The target is a bacterial nucleotide pyrophosphohydrolase.

Target sequence: MSLSALSRRARRVRELYAKLEIQRGGRPWSRAELAQGFVGDVGDLMKLLMAKDGRRPAAQLDAKLAHEFGDCLWCLLVLAEASDVDLAKAFNATMDELELRLAPKKRTKKL

Starting nanobody, numbered sequentially along the chain: QVQLQESGGGLVQAGGSLRLSCAASGNILPNSSNGWYRQAPGKEREFVAAIFPYNPNAYADSVKGRFTISRDNAKNTVYLQMNSLKPEDTAVYYCASNFNAYWGQGTQVTVSS

Predicted starting complex, target first:
């Protein structure tokens, strides 16, 4: 499934959340509020990774971790779209830059 | 970057109608969610209506049945048809795009009793 297909699916879910937010709080969450939620989800992911490192494997912990990765990806997809960022293009451009910067050097500095 | 310009505000008697327009310029986002908000003097900005690419439109309870949001993608314009206007609808109306990342400068609507 392409990143654009995932983004369309994430947008449908975002719209469903927006309708609930209107019903419950009178308005959709702003982009800034969505970003705050993402920070919370990243913290939850970190806690699950720390718990998994310190414990025996457990199916409930593995399922929670997989779910939290899904939540974090959803947030990134929604935030990127709300910010006019083509996420696939941005990711590939970042990887290209990092590959150049981290590549082994021979004698490429100023002569 | 999207720039938004509202128009169509004015003075109208209670029970009357107005249609607001929100024209987008610059970098156009035809798949974004769009919305209308309003702010009365001394009050916080409140949600009025939203139009979505994939789901039915949404409305604040106070305007359901009276207001209709619509979009003309060819003109890159969002509309708010306001019918059966009441004095409590008096406010500056703002359009917003991309979940409130971009805002217009607003248009005044005044409903006299």

All structures and changes in binding described here are computational predictions, not experimental observations.

The first design changes two CDR2 residues of the nanobody, Tyr54 to Glu and Asn55 to Thr. Tyr54 lies against the target's Arg11, Arg12 and Glu15 and hydrogen-bonds to Arg11, while Asn55 hydrogen-bonds to Glu15. Predicted affinity increases, and the pair becomes the current lead. Glu54 forms a salt bridge with Arg11, and Thr55 keeps the bonds to Glu15 while adding one to target Lys19. An acid and a small hydroxyl plausibly suit this largely basic helix, though their contributions cannot be separated.

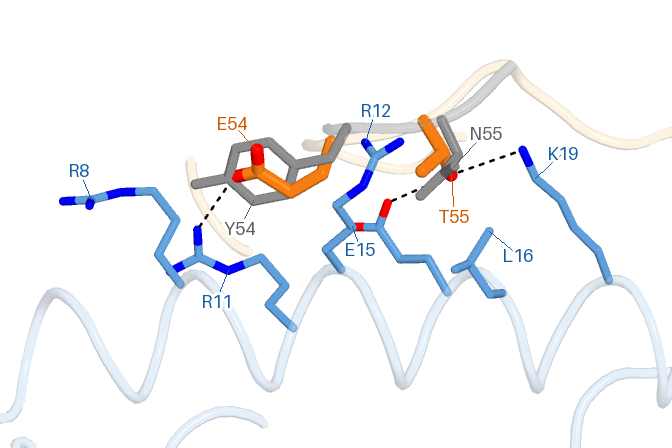
Tyr54 to Glu and Asn55 to Thr near target Arg11, Arg12, Glu15 and Lys19, with old side chains gray, new ones orange and target residues blue. Each close-up shows one of several predicted models, with close polar atoms joined by dashes; the description keeps to bonds found in a majority of the models.

Next come Ser33 to Lys in CDR1 and Phe52 to Gly in CDR2. Ser33 only grazes target Glu15, whereas Phe52 rests on Glu15, Ala18 and Lys19. The predicted effect is strongly negative. No reliable binding pose emerges, so there are no new contacts to inspect. Removing the ring could leave a gap, and lysine could be unwelcome on a basic surface.

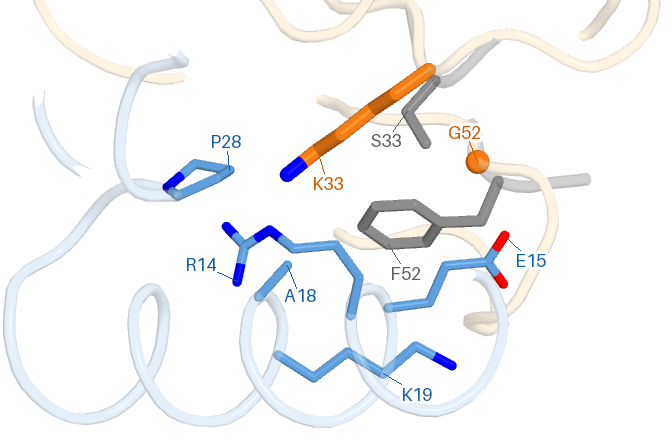
Ser33 to Lys and Phe52 to Gly, overlaid on the earlier pose near target Glu15, Ala18 and Lys19.

In CDR3, Ala101 sits against target Arg31, and the mutation is Ala101 to Arg. This design ranks lower than the current lead. The arginine gains a salt bridge to target Asp84 and a hydrogen bond to the Ala82 backbone, but brings its positive charge close to Arg31. Framework residue Phe47 also loses touch with target Arg27 and Pro28. Repulsion probably outweighs the new bonds.

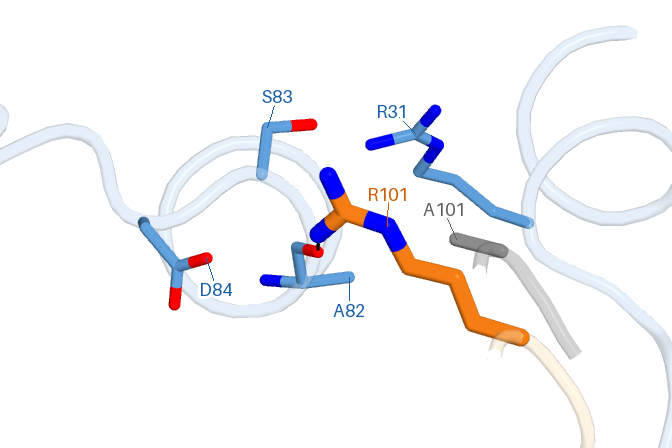
Ala101 to Arg beside target Arg31, Ala82 and Asp84.

Pro53 to Val alters a CDR2 residue that touches target Arg11 and Glu15. The mutation is predicted to be advantageous and joins the current lead. Val53 stays against Arg11 and makes a backbone hydrogen bond to Glu15, likely because valine has the amide hydrogen that proline lacks. Over in CDR3, Phe99 gains contact with target Arg31, Leu34 and Ala82, so better seating of the whole nanobody may contribute.

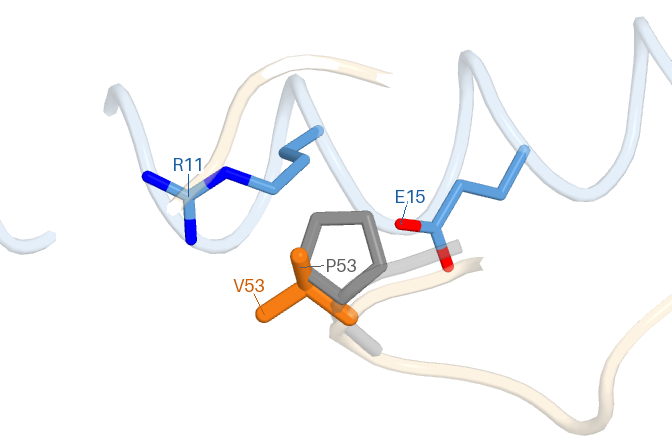
Pro53 to Val with target Arg11 and Glu15.

Ser32 to Thr is then paired with Ala101 to Gln. The CDR1 serine brushes target Glu81 and Asp84, and the alanine meets Arg31. Predicted affinity is essentially unchanged, and the current lead stays. Thr32 makes no lasting contact and Gln101 hardly reaches Arg31. The pose shifts, with Phe47 leaving target Arg27 and Pro28 while Phe99 picks up Ala18 and Pro28. Since Phe47 loses the same contacts as with Arg101, charge looks the better explanation for that earlier penalty.

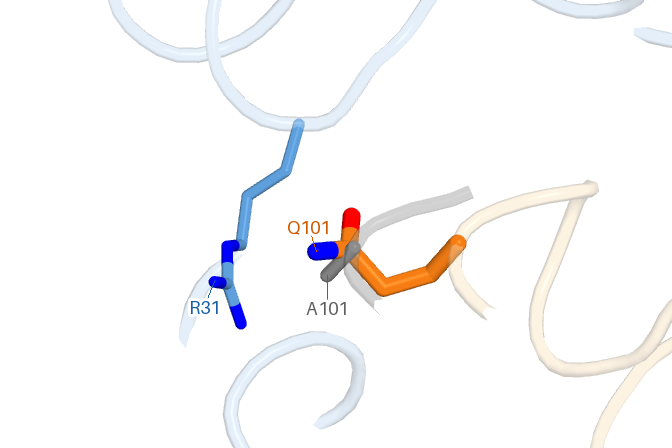
Ala101 to Gln next to target Arg31.

Thr55 to Arg replaces the nanobody residue that touches target Arg12 and hydrogen-bonds to Glu15 and Lys19. Predicted affinity is far lower, and the complex cannot be modelled with confidence. A long cation probably fits poorly between Arg12 and Lys19, even with Glu15 nearby.

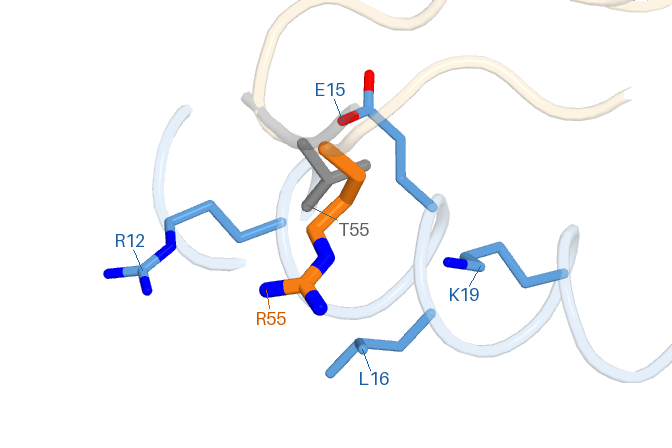
Thr55 to Arg among target Arg12, Glu15 and Lys19.

The following design makes two CDR3 mutations, Asn98 to Val and Phe99 to Leu. Asn98 hydrogen-bonds to target Asp84 and the Ala82 backbone. Phe99 nestles among Arg14, Ser30, Arg31, Leu34, Val78 and Ala82, with a main-chain hydrogen bond to Arg31. Together the mutations are predicted to be damaging. Leu99 keeps all of this except Val78, while Val98 has no stable partner. The lost asparagine bonds are the likelier cause, although neither mutation is tested alone.

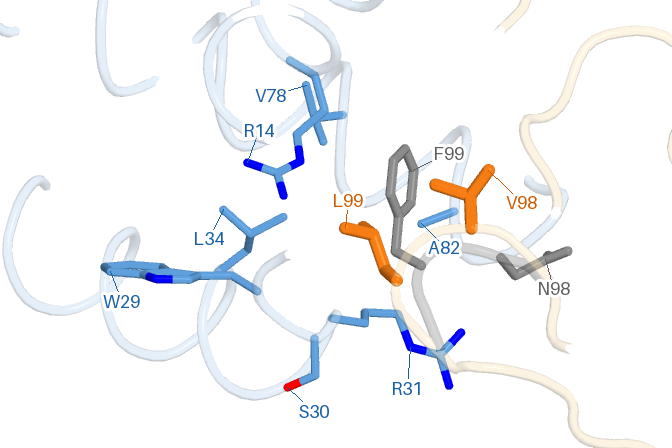
Asn98 to Val and Phe99 to Leu with target Arg14, Arg31, Leu34, Val78 and Ala82.

Phe52 to Leu puts an aliphatic side chain where the ring covers target Glu15, Ala18 and Lys19. Predicted affinity decreases. Leu52 reaches only Glu15, and the nanobody's Phe99 loses its packing against target Arg14, Arg31 and Leu34. The broad ring appears both to cover the helix and to help position CDR3, which hydrophobicity alone does not achieve.

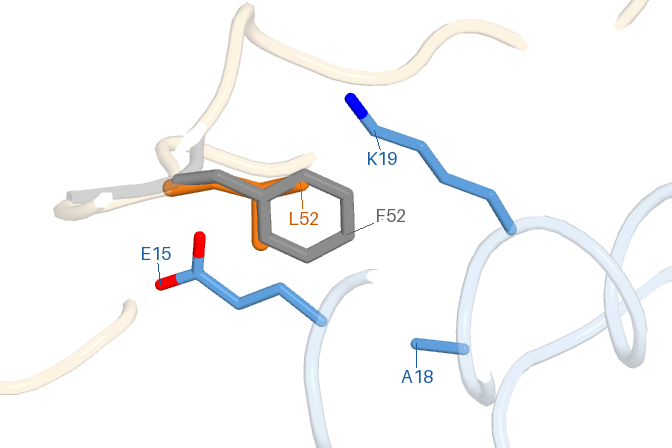
Phe52 to Leu facing target Glu15, Ala18 and Lys19.

Leu29 to Val in CDR1 comes together with Ala101 to Gln. The original residues lean on target Asp84 and Arg31, respectively. The pair is predicted to be tolerated, with no gain, and is not kept. Val29 still meets Asp84, and Gln101 again only skims Arg31. Phe47 slips off Arg27 and Pro28, and Asn98 loses its bond to Asp84, but new contacts from Thr55 to target Leu16 and from Phe99 to Ala18 and Pro28 may compensate.

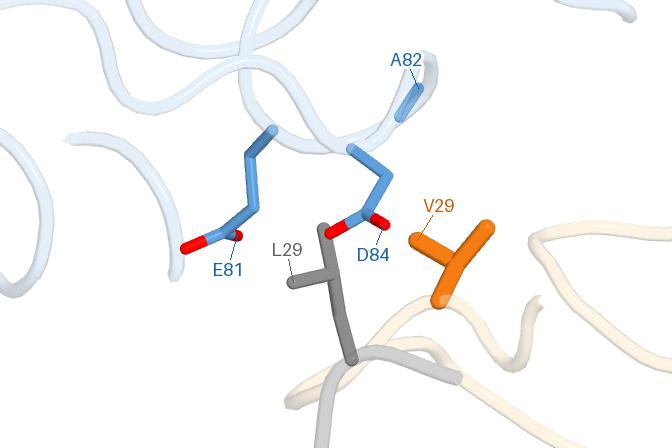
Leu29 to Val near target Glu81, Ala82 and Asp84.

Another design combines Asn27 to Tyr with Phe99 to Ile. Asn27, in CDR1, is at the fringe of target Asp84, while Phe99 fills the pocket around Arg31 and Leu34. It ranks level with the current lead, which stands. Tyr27 remains peripheral, and Ile99 preserves the pocket contacts apart from Val78. The nanobody's Ser32 also gains a hydrogen bond to target Glu15. Position 99 apparently need not be aromatic, which adds to the suspicion that Val98 caused the earlier loss.

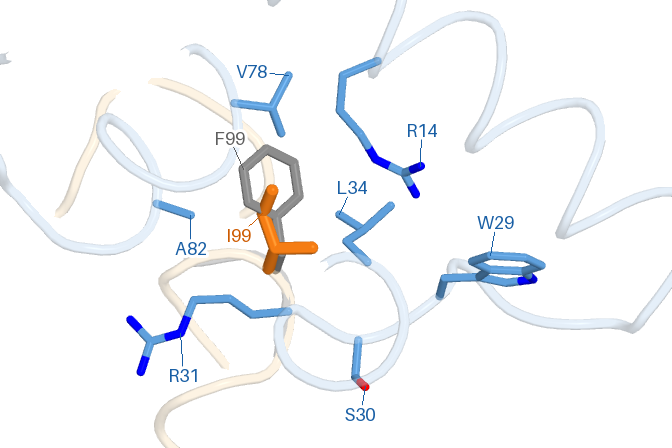
Phe99 to Ile with target Arg14, Arg31, Leu34, Val78 and Ala82.

Asn98 to Met and Asn100 to Tyr then alter CDR3 on either side of that residue. Asn98 bonds to target Ala82 and Asp84, and Asn100 lightly touches Pro28 and Ser30. The predicted effect is negative. Tyr100 lies against target Arg27, Pro28 and Ser30 and hydrogen-bonds to the Pro28 backbone. Met98, however, makes only glancing contacts elsewhere, and Ala101 parts from Arg31. The tyrosine's gains seem insufficient to offset the loss of the polar anchor at 98.

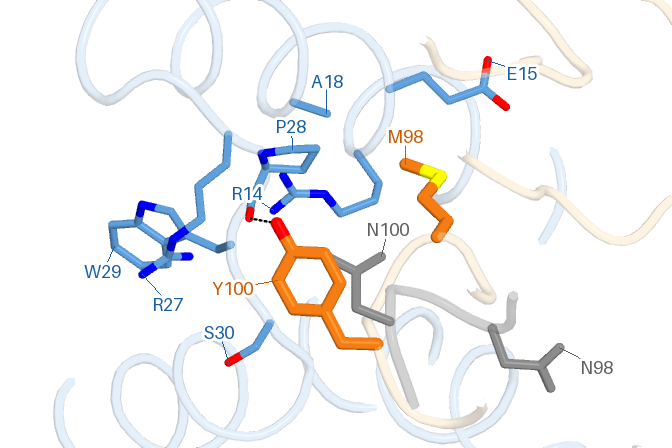
Asn98 to Met and Asn100 to Tyr near target Arg14, Arg27, Pro28 and Ser30, with the old binder overlaid on the new pose.

Back in CDR2, Phe52 to Arg accompanies Glu54 to Tyr. Phe52 covers the target helix at Ala18, and Glu54 touches Arg8, Arg12 and Glu15 while forming its salt bridge with Arg11. Predicted affinity decreases sharply, and no trustworthy pose is found. Tyr54 was compatible with a pose in the starting nanobody, so Arg52, a positive charge placed beside target Lys19, is the stronger suspect. Losing the salt bridge may add to the damage.

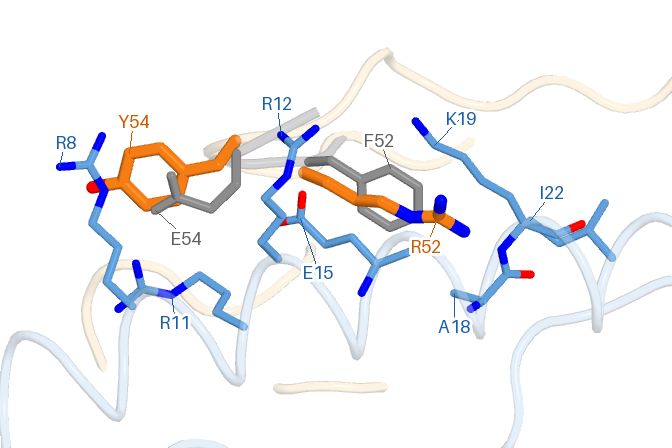
Phe52 to Arg and Glu54 to Tyr, overlaid on the earlier pose near target Arg11, Arg12, Glu15, Ala18 and Lys19.

Phe52 to Tyr and Phe99 to Tyr add a hydroxyl to the ring over target Ala18 and to the ring in the Leu34 pocket. Predicted affinity is lower than for the current lead. Tyr52 loses Ala18. Tyr99 finds a hydrogen bond to target Glu81 but gives up packing against Ser30, Arg31, Leu34 and Val78. Either hydroxyl may be drawing its ring away from a nonpolar surface.

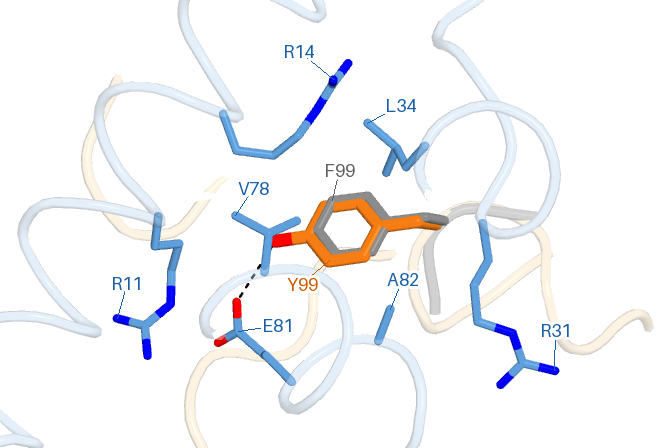
Phe99 to Tyr with target Arg14, Leu34, Val78, Glu81 and Ala82.

Pro56 to Arg in CDR2 is combined with Phe99 to Met. The proline's backbone hydrogen-bonds to target Lys19, and Phe99 occupies the pocket lined by Arg14, Arg31, Leu34 and Ala82. This design ranks higher and becomes the current lead. Arg56 makes the same backbone bond, and Met99 keeps the pocket contacts except Val78, so the contacts do not explain the gain. A flexible methionine may fit more comfortably, or removing the proline may relax CDR2.

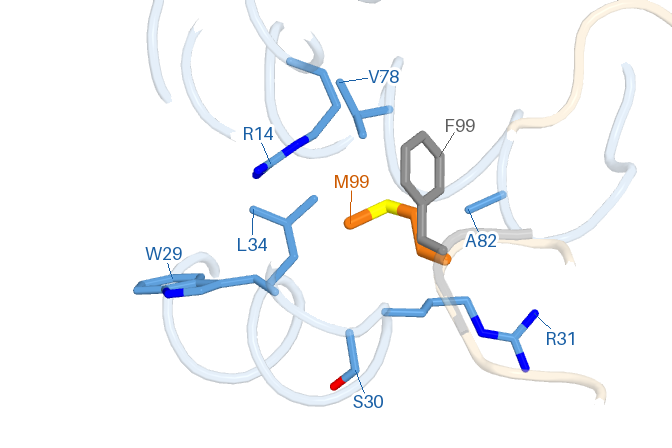
Phe99 to Met with target Arg14, Arg31, Leu34, Val78 and Ala82.

Ile28 to Val and Val53 to Leu are both conservative mutations. Ile28, in CDR1, scarcely touches target Asp84, while Val53 meets Arg11 and bonds through its backbone to Glu15. The predicted effect is neutral, and neither is carried forward. Val28 has no persistent contact, and Leu53 reproduces the valine's interactions, consistent with the backbone mattering more than the exact side chain.

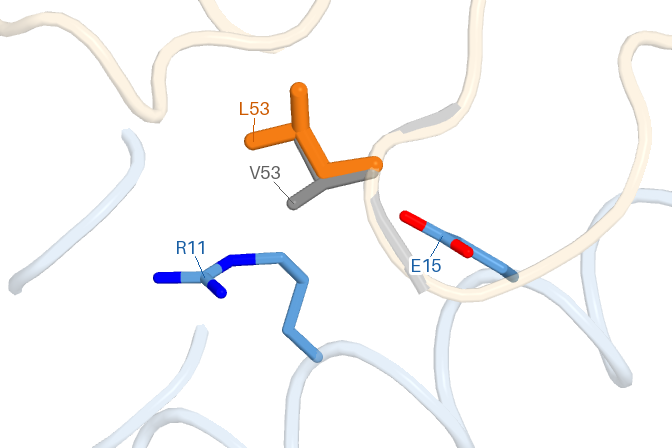
Val53 to Leu with target Arg11 and Glu15.

Leu29 to Gly is tried with Arg56 to Ile. Leu29 rests on target Asp84 and makes a backbone hydrogen bond to it, while the Arg56 backbone bonds to Lys19. Predicted affinity stays about the same, leaving the current lead in place. Gly29 largely lets go of Asp84, and Ile56 retains the Lys19 bond. Unless the two effects cancel, neither the leucine nor the arginine's charge is essential.

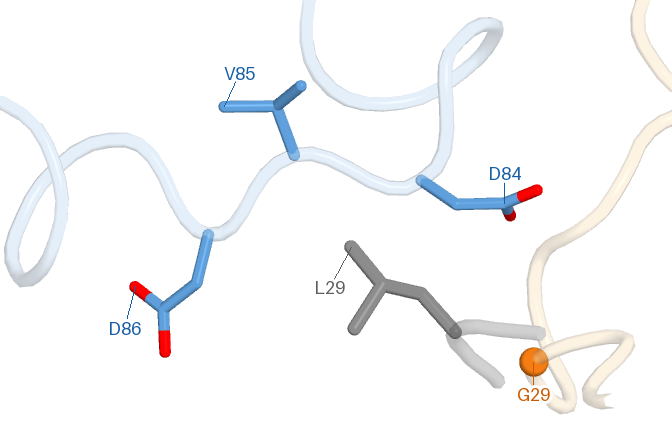
Leu29 to Gly near target Asp84 and Val85.

The best design overall carries Pro53 to Val, Tyr54 to Glu, Asn55 to Thr, Pro56 to Arg and Phe99 to Met. Its predicted affinity is much higher than that of the starting nanobody, and its interface is modelled with confidence.

Final sequence: QVQLQESGGGLVQAGGSLRLSCAASGNILPNSSNGWYRQAPGKEREFVAAIFVETRNAYADSVKGRFTISRDNAKNTVYLQMNSLKPEDTAVYYCASNMNAYWGQGTQVTVSS

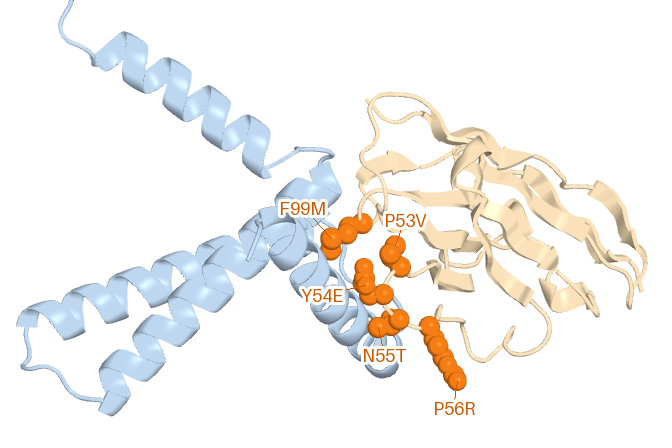
The final complex, with the target pale blue, the binder pale orange and side chains that differ from the start as orange spheres.

The predictions favor a binder that holds this target with CDR2 and CDR3. Against the helix running from target Arg11 to Lys19, they favor phenylalanine at 52, an aliphatic residue with a free backbone amide at 53, an acid at 54 to pair with Arg11, and a small polar residue at 55 to bond with Glu15 and Lys19. Position 56 works through its backbone and seems permissive. In CDR3, they favor asparagine at 98 for target Ala82 and Asp84, a nonpolar residue such as methionine at 99 for the Leu34 pocket, and an uncharged residue at 101 beside Arg31. The CDR1 positions 27, 28, 29 and 32 appear to offer little either way.

The changes to avoid are arginine at 55 or 101 and probably at 52, a smaller side chain at 52, hydrophobic replacements for Asn98, and tyrosines together at 52 and 99. On this arginine-rich surface, a new salt bridge or hydrogen bond is not predicted to help when it comes with a like charge nearby or at the expense of nonpolar packing.